# Side-chain swaps in a helical minibinder against carbonyl reductase 1

The chosen site on isoform 2 of carbonyl reductase [NADPH] 1 poses a problem of mixed chemistry. Aromatic and aliphatic side chains spread across its helices, strands and loops, interspersed with charged groups and exposed backbone. A binder has to cover the nonpolar surface without leaving buried polar groups short of partners. The starting design is a 63-residue minibinder with two helices.

Target sequence: MSSGIHVALVTGGNKGIGLAIVRDLCRLFSGDVVLTARDVTRGQAAVQQLQAEGLSPRFHQLDIDDLQSIRALRDFLRKEYGGLDVLVNNAGIAFKVADPTPFHIQAEVTMKTNFFGTRDVCTELLPLIKPQASCVLSAWSCLSQNPSGGKSKPLAWFTEMSIICRCLTLGPF

Starting binder sequence: NRRRRIVKNFFEEMDEAMEYFYEWAVDEFEDDGDDEFLERFVKKFKEYYEEFLEWQEEELKKF

Co-folded model of the target and the binder:
Amino acid sequence: MSSGIHVALVTGGNKGIGLAIVRDLCRLFSGDVVLTARDVTRGQAAVQQLQAEGLSPRFHQLDIDDLQSIRALRDFLRKEYGGLDVLVNNAGIAFKVADPTPFHIQAEVTMKTNFFGTRDVCTELLPLIKPQASCVLSAWSCLSQNPSGGKSKPLAWFTEMSIICRCLTLGPF
Amino acid sequence: NRRRRIVKNFFEEMDEAMEYFYEWAVDEFEDDGDDEFLERFVKKFKEYYEEFLEWQEEELKKF
């Protein structure tokens, strides 16, 4: 019967857009919402913040650069829920505009972490997607705030509402 | 087929994000006049993008 509980997972859910997505899912999604974060302390603090708002997310640690961390999450989802209904790929890094790190390093680190980390998460978690799953989404699209796509940083993202609307329109969710 | 469609749509989103990242990075290298790093980035990005396309194809076979 554990496989009858619906579950939504947000990578990088402890701050920013990820936290906003978790908050909205807690209000709109009829199953459990799992907030994930690389840092356990920050993730637990984010859960406490949402609990103070009357919401009940669950927490699980996830570092998308750590295959053992990803596999632990996979096993948790399989055991507790029999799979996964919603996956929001939000985890990633962004360098601030004025960051002194040389640009070629910023590009390399961004590419490795955001794309290959998300690839590894997908490799382990996509097999868990339930037949009645609602959606798998990326929150780190570069298209959000500058439609021209010019000089904006690549992590300018979908608005929280756009992501939730896409989840809600894809299925019985 | 529903799961396959959902995964395929997500892969299309990844492709768009990677292409946008590429365009942004190339613009930054050209603005800075870093021809050596531009050539290195373009080569490495092409290798990674090909690897991603192969990975996507293999993942879709599972559905």

All structures here are computed, and each outcome reflects a prediction about the interface, not a measured affinity. Every mutant is made from, and compared with, the working design, meaning the best one so far. Swaps always refer to the binder.

## 1. M14L

M14L is predicted to be advantageous. In the binder's first helix, Met14 rests on target Thr118, whereas Leu14 reaches both Thr118 and Trp140. Nearby, binder Met18 gains target Asn114 and Trp140, and binder Phe45 gains target Phe115, although binder Phe21 and Ala25 give up some packing.

Leucine is branched and less flexible than methionine, and it plausibly fits this largely nonpolar patch more snugly. The mutant becomes the working design.

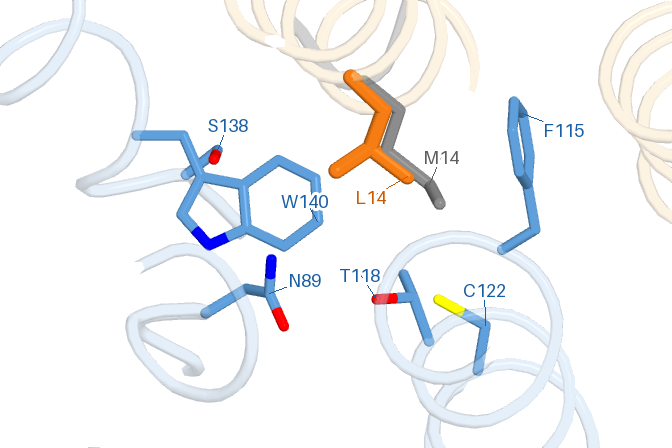
Close-up of M14L near target Phe115, Thr118 and Trp140, with the old side chain in gray, the new one in orange and target residues in blue. Each close-up shows one of several predicted models, with close polar atoms joined by dashes; the text goes by what most predictions agree on, which may be fewer bonds.

## 2. F10L and M18S

Together, F10L and M18S are predicted to be severely damaging. In the working design, Phe10 sits among target Asn89, Cys122, Val136, Leu137 and Ser138, while Met18 covers target Asn114, Phe115 and Trp140.

The mutant cannot be placed reliably on the target, so its contacts are unknown. Both swaps remove nonpolar bulk from the first helix, a likely cause, but their shares cannot be separated. Neither is kept.

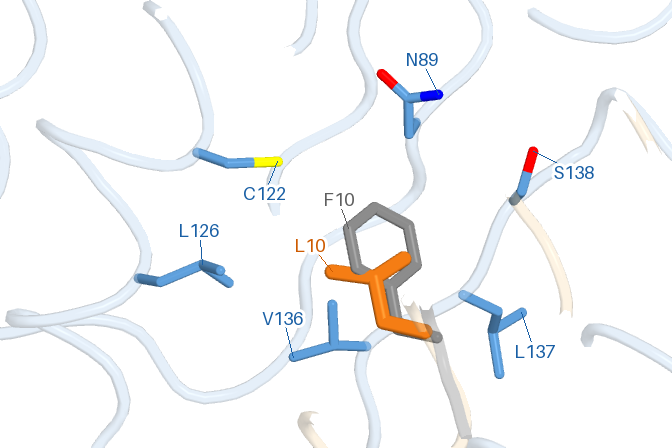
F10L, overlaid on the working design's pose, with target Asn89, Cys122, Leu126, Val136, Leu137 and Ser138.

## 3. V7A

With V7A, predicted binding is reduced. Val7, in the first helix, leans on target Leu126, but Ala7 makes no lasting contact. Binder Tyr20 also loses target Ser144, and binder Phe63 loses target Pro127. Alanine's methyl group appears too short to reach the leucine, and valine stays.

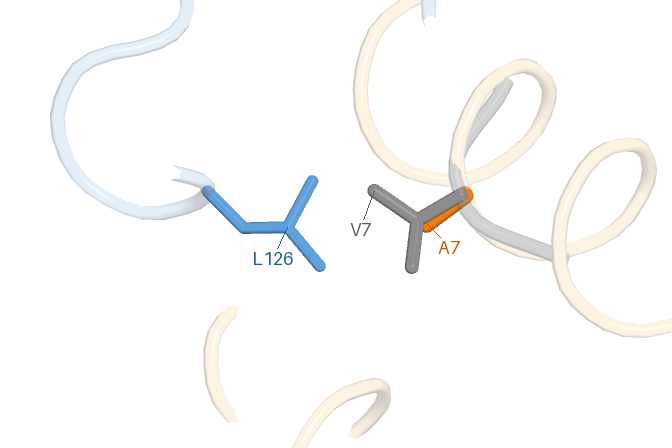
The V7A swap beside target Leu126.

## 4. F41I

F41I is predicted to be strongly damaging. From the binder's second helix, Phe41 lies against target Ala107 and Met111. Ile41 touches neither and meets target His104 instead, while binder Met18 loses target Asn114.

Both side chains are hydrophobic, which suggests that shape is decisive. Isoleucine branches close to the backbone and lacks the reach and flat face of the ring. Phe41 is retained.

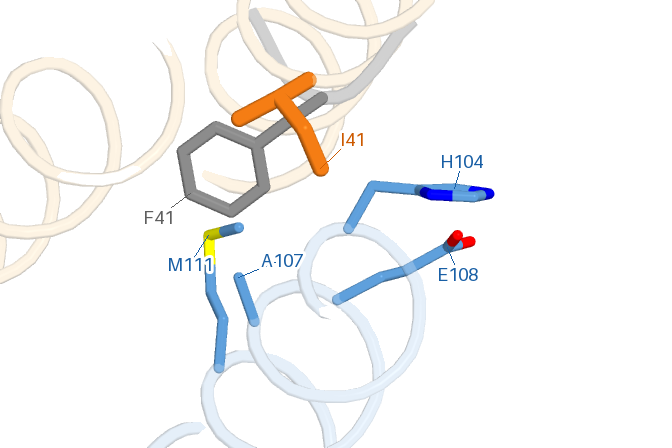
Position 41 in the F41I swap, with target His104, Ala107, Glu108 and Met111.

## 5. F10L and Y20D

Pairing F10L with Y20D reduces predicted binding. Leu10 keeps target Val136, Leu137 and Ser138 and picks up Leu126, but no longer reaches Asn89 or Cys122. Further along the first helix, Tyr20 packs against target Leu143 and Ser144 and hydrogen-bonds to the Leu143 backbone, whereas Asp20 only grazes Ser141 and Cys142.

Leucine may underfill the space that phenylalanine occupies, but the tyrosine's contacts vanish too, so this mutant alone cannot assign the loss. Both swaps are dropped.

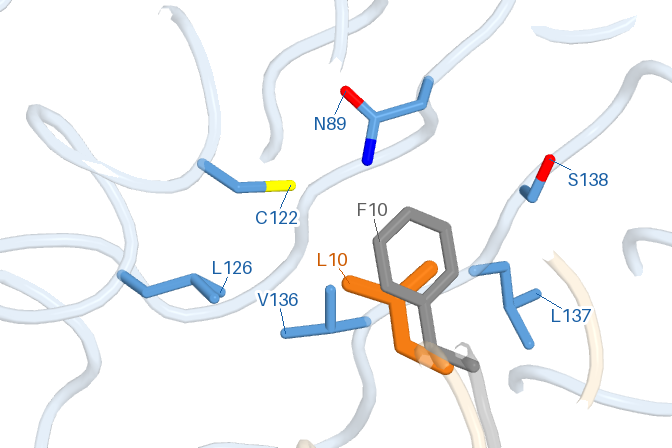
F10L among target Asn89, Cys122, Leu126 and the Val136 to Ser138 strand.

## 6. E28K and F37L

The combination of E28K and F37L is predicted to be tolerated. Lys28, late in the first helix, packs against target Phe103 as Glu28 does. Leu37, early in the second, preserves the contact of Phe37 with target His104.

The neutral result of a charge reversal suggests that position 28 contributes through its carbon chain, and position 37 seems not to need a ring. With no gain, the working design stands.

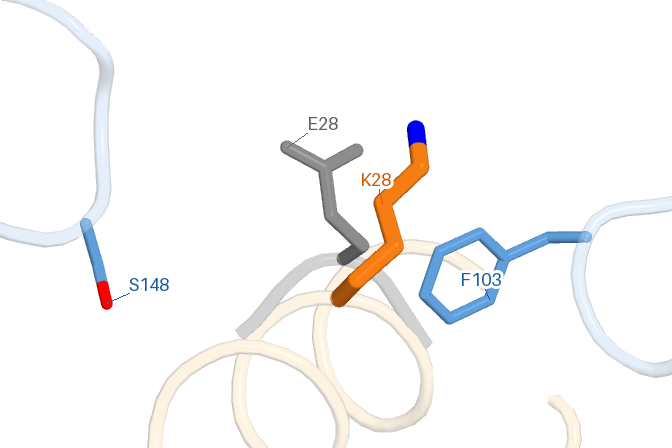
E28K shown with target Phe103 and Ser148.

## 7. E28Q and F45A

Predicted binding is sharply reduced by E28Q with F45A. Gln28 still meets target Phe103. In the second helix, Phe45 spans target Met111 and Phe115, but Ala45 retains only Met111. Binder Glu13 also loses its hydrogen bond to the backbone of target Ser138.

Since position 28 accepts lysine in mutant 6, the likelier cause is removal of the Phe45 ring from the hydrophobic center of the interface, though that swap is not tested alone. The pair is discarded.

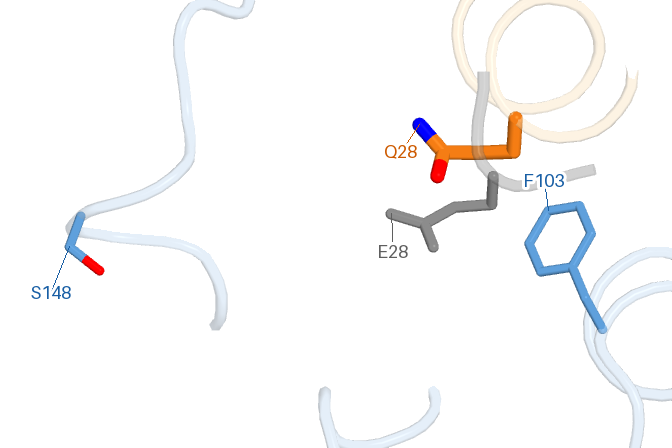
E28Q alongside target Phe103 and Ser148.

## 8. R40Q

R40Q leaves predicted binding essentially unchanged. Arg40, in the second helix, only brushes target His104, and Gln40 has no persistent target partner. Binder Phe21 gains target Phe95, without evident benefit. The arginine appears to contribute little in this working design, and it remains in place.

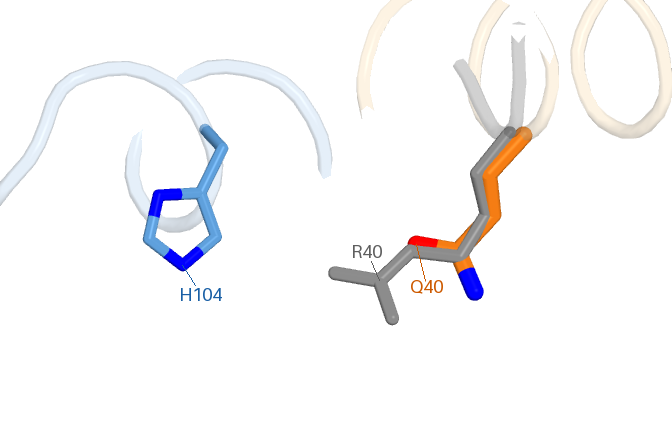
The R40Q swap near target His104.

## 9. R3A

R3A is predicted to be damaging. Near the binder's N-terminus, Arg3 lies along the target loop of Ile129, Lys130 and Pro131 and hydrogen-bonds to the Ile129 backbone. Ala3 scarcely reaches Ile129. Further away, binder Glu13 loses its bond to target Ser138, and binder Leu14 loses target Thr118.

Arginine offers both a long chain for packing and a donor for an exposed backbone carbonyl, so it probably helps secure this end of the helix. It is kept.

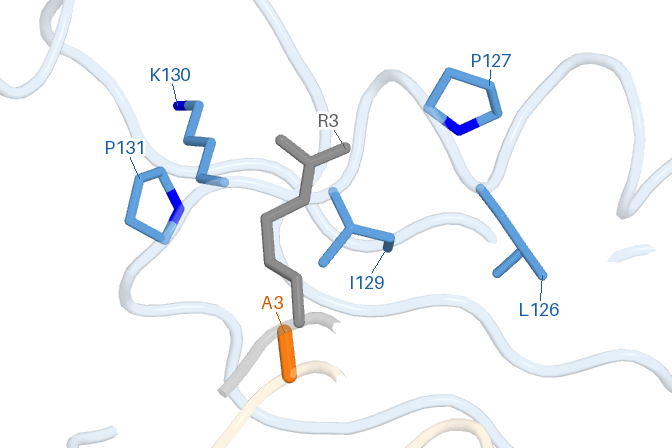
R3A next to target Leu126, Pro127, Ile129, Lys130 and Pro131.

## 10. R2H and Y20D

R2H and Y20D are jointly predicted to be tolerated. His2 gives up the hydrogen bond from Arg2 to the backbone of target Ala133 and only skims Pro131, Gln132 and Ser134. Asp20 loses the tyrosine's contacts with target Leu143 and Ser144, making slight contact with Pro154.

Both sets of interactions therefore look dispensable, which points to F10L as the more probable liability in mutant 5. The working design does not change.

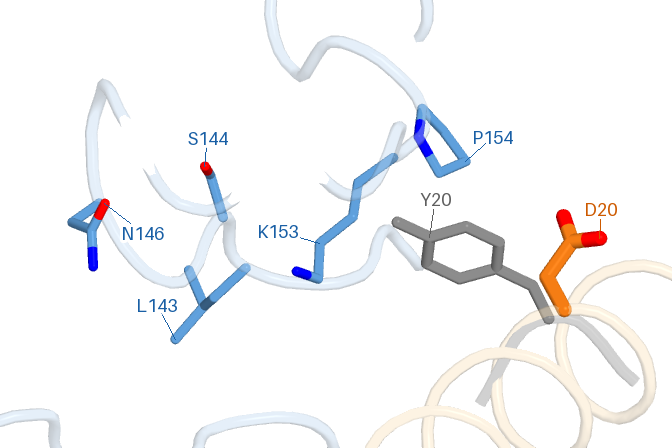
Y20D with target Leu143, Ser144, Asn146, Lys153 and Pro154.

## 11. Y20W and F37Y

For Y20W with F37Y, predicted binding is about unchanged. Trp20 leaves target Leu143 and Ser144 and settles against Lys151. Tyr37 stays on target His104, as phenylalanine and leucine do.

Both positions seem permissive, perhaps because they lie toward the edge of the interface, where an extra polar group or larger ring finds room. Neither swap is adopted.

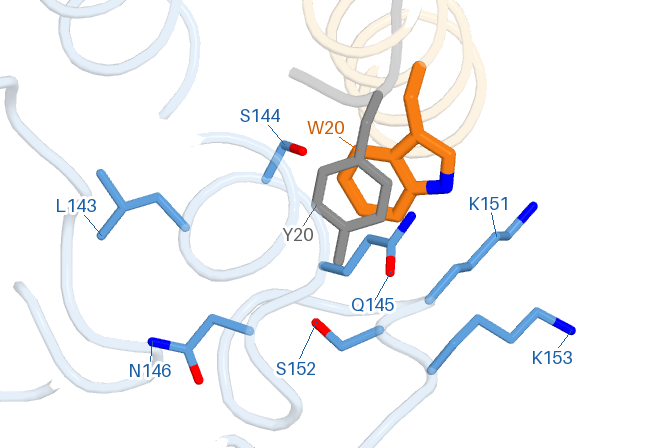
Y20W beside target Leu143 to Asn146 and Lys151 to Lys153.

## 12. F29N and F63L

The double swap F29N and F63L is predicted to be damaging. Phe29, late in the first helix, covers target Phe103, His104 and Ala107, while the C-terminal Phe63 covers target Leu126 and Pro127. Neither Asn29 nor Leu63 holds a stable contact.

The smaller side chains presumably uncover nonpolar surface at opposite ends of the site, and either or both could be responsible. Both phenylalanines stay.

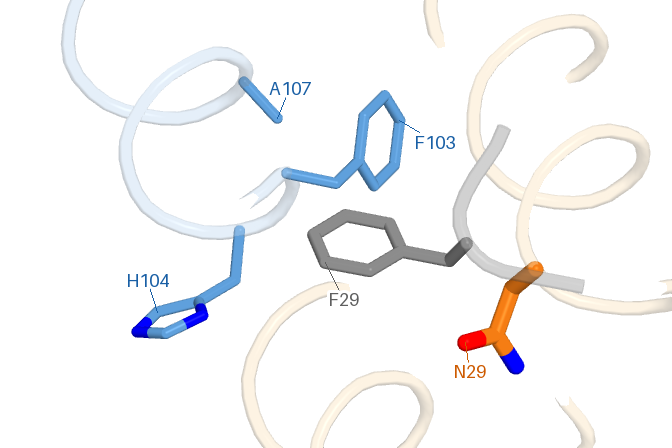
F29N facing target Phe103, His104 and Ala107.

## 13. I6L and K44L

With I6L and K44L, predicted binding is improved. In the first helix, Ile6 touches target Val136, whereas Leu6 touches Ala133. In the second, Leu44 keeps the packing of Lys44 against target Glu108 and Met111 but cannot form its salt bridge to Glu108. Binder Arg40 now supplies that salt bridge, and binder Glu13 gains target Ser141.

One reading is that leucine better suits the nonpolar Met111 while arginine takes over the charge pairing. Leucine also favors a helix more than isoleucine does. Neither swap can be credited alone, and both enter the working design.

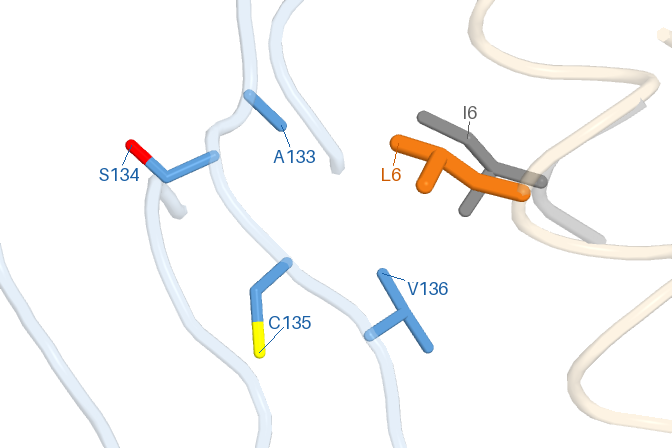
I6L near target Ala133, Ser134, Cys135 and Val136.

## 14. F10W and Y20N

F10W combined with Y20N is predicted to be severely damaging. Trp10 retains all the target partners of Phe10, adds Leu126 and hydrogen-bonds to the Leu137 backbone. Asn20 hardly meets target Leu143, where Tyr20 packs. Binder Glu13 loses its bond to target Ser138, and binder Trp24 loses target Phe95.

The contacts at position 10 do not themselves explain so large a drop. Because position 20 accepts quite different residues in mutants 10 and 11, a reasonable inference is that the bulkier indole crowds its site and disturbs neighboring interactions. The mutant is set aside.

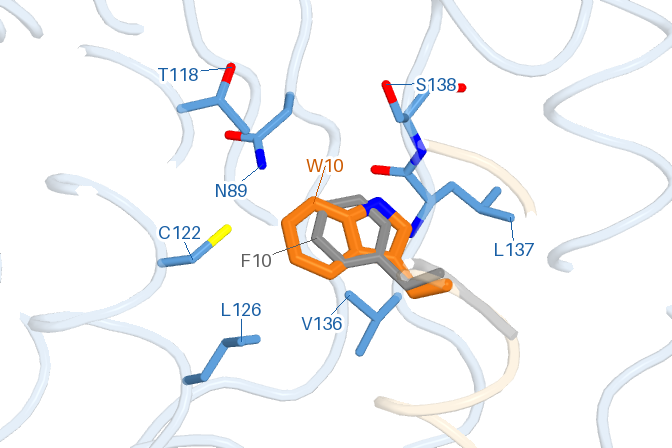
F10W among target Asn89, Thr118, Cys122, Leu126 and Val136 to Ser138.

## 15. Y20D and Y48D

Predicted binding is reduced when Y20D accompanies Y48D. Asp20 keeps no regular contact in place of the tyrosine's packing on target Leu143 and Ser144. In the second helix, Tyr48 lies across target Met111, Lys112, Phe115 and Phe116. Asp48 forms a salt bridge with Lys112 and still touches Phe116, but leaves Met111 and Phe115.

Given that Y20D is tolerated in mutant 10, the loss probably arises at position 48, where an ion pair seems a poor substitute for broad aromatic packing. Both tyrosines remain.

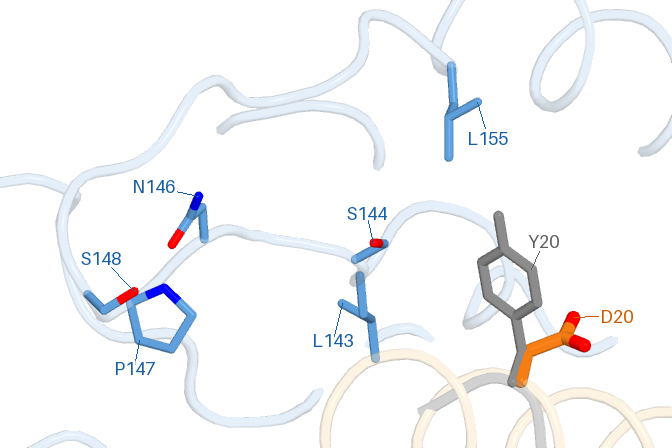
Y20D with target Leu143, Ser144, Asn146, Pro147, Ser148 and Leu155.

## 16. D32L and E59M

D32L with E59M is predicted to be tolerated. At the end of the first helix, Leu32 packs against target Phe103, which Asp32 only grazes. Late in the second, Met59 rests on target Thr123 and Leu126, whereas Glu59 just brushes Cys122 and Thr123. Binder Glu13 loses target Ser141.

The added nonpolar contacts bring no clear gain, possibly because other binder residues already cover Phe103 and Leu126. The swaps are not carried forward.

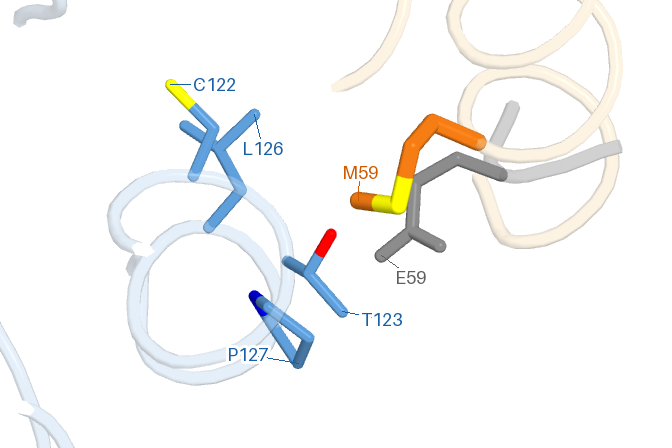
E59M beside target Cys122, Thr123, Leu126 and Pro127.

## The resulting design

The best design overall is mutant 13, which carries I6L, M14L and K44L. Its predicted binding is greatly improved over the start, and its interface is modelled with confidence.

Final binder sequence: NRRRRLVKNFFEELDEAMEYFYEWAVDEFEDDGDDEFLERFVKLFKEYYEEFLEWQEEELKKF

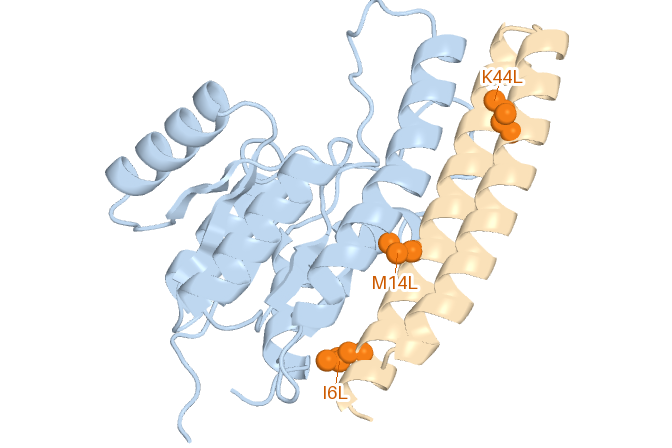
The whole final complex, with the target in pale blue, the binder in pale orange and side chains that differ from the start as orange spheres.

## What this target wants from a binder

The predictions favor aromatic cover over the target's helical face, with binder Phe41 on Ala107 and Met111, and Phe45 and Tyr48 on Met111 and Phe115. At position 10, beside target Cys122 and the Val136 to Ser138 strand, phenylalanine is preferred over both leucine and tryptophan. Of these preferences, only Phe41 is tested alone. The ends of the site appear to need at least one of binder Phe29 and Phe63.

Around these rings, the predictions favor leucine at 14 against target Thr118 and Trp140, valine over alanine at 7 against target Leu126, and arginine at 3 along the target's Ile129 loop. Leucines at 6 and 44 are favored as a pair, with binder Arg40 then matching target Glu108.

Binder positions 2, 20, 28, 32, 37 and 59 appear more permissive. The changes to avoid, by these predictions, are shrinking the central aromatic residues, trading their packing for a charge, and enlarging position 10 for the sake of extra contacts.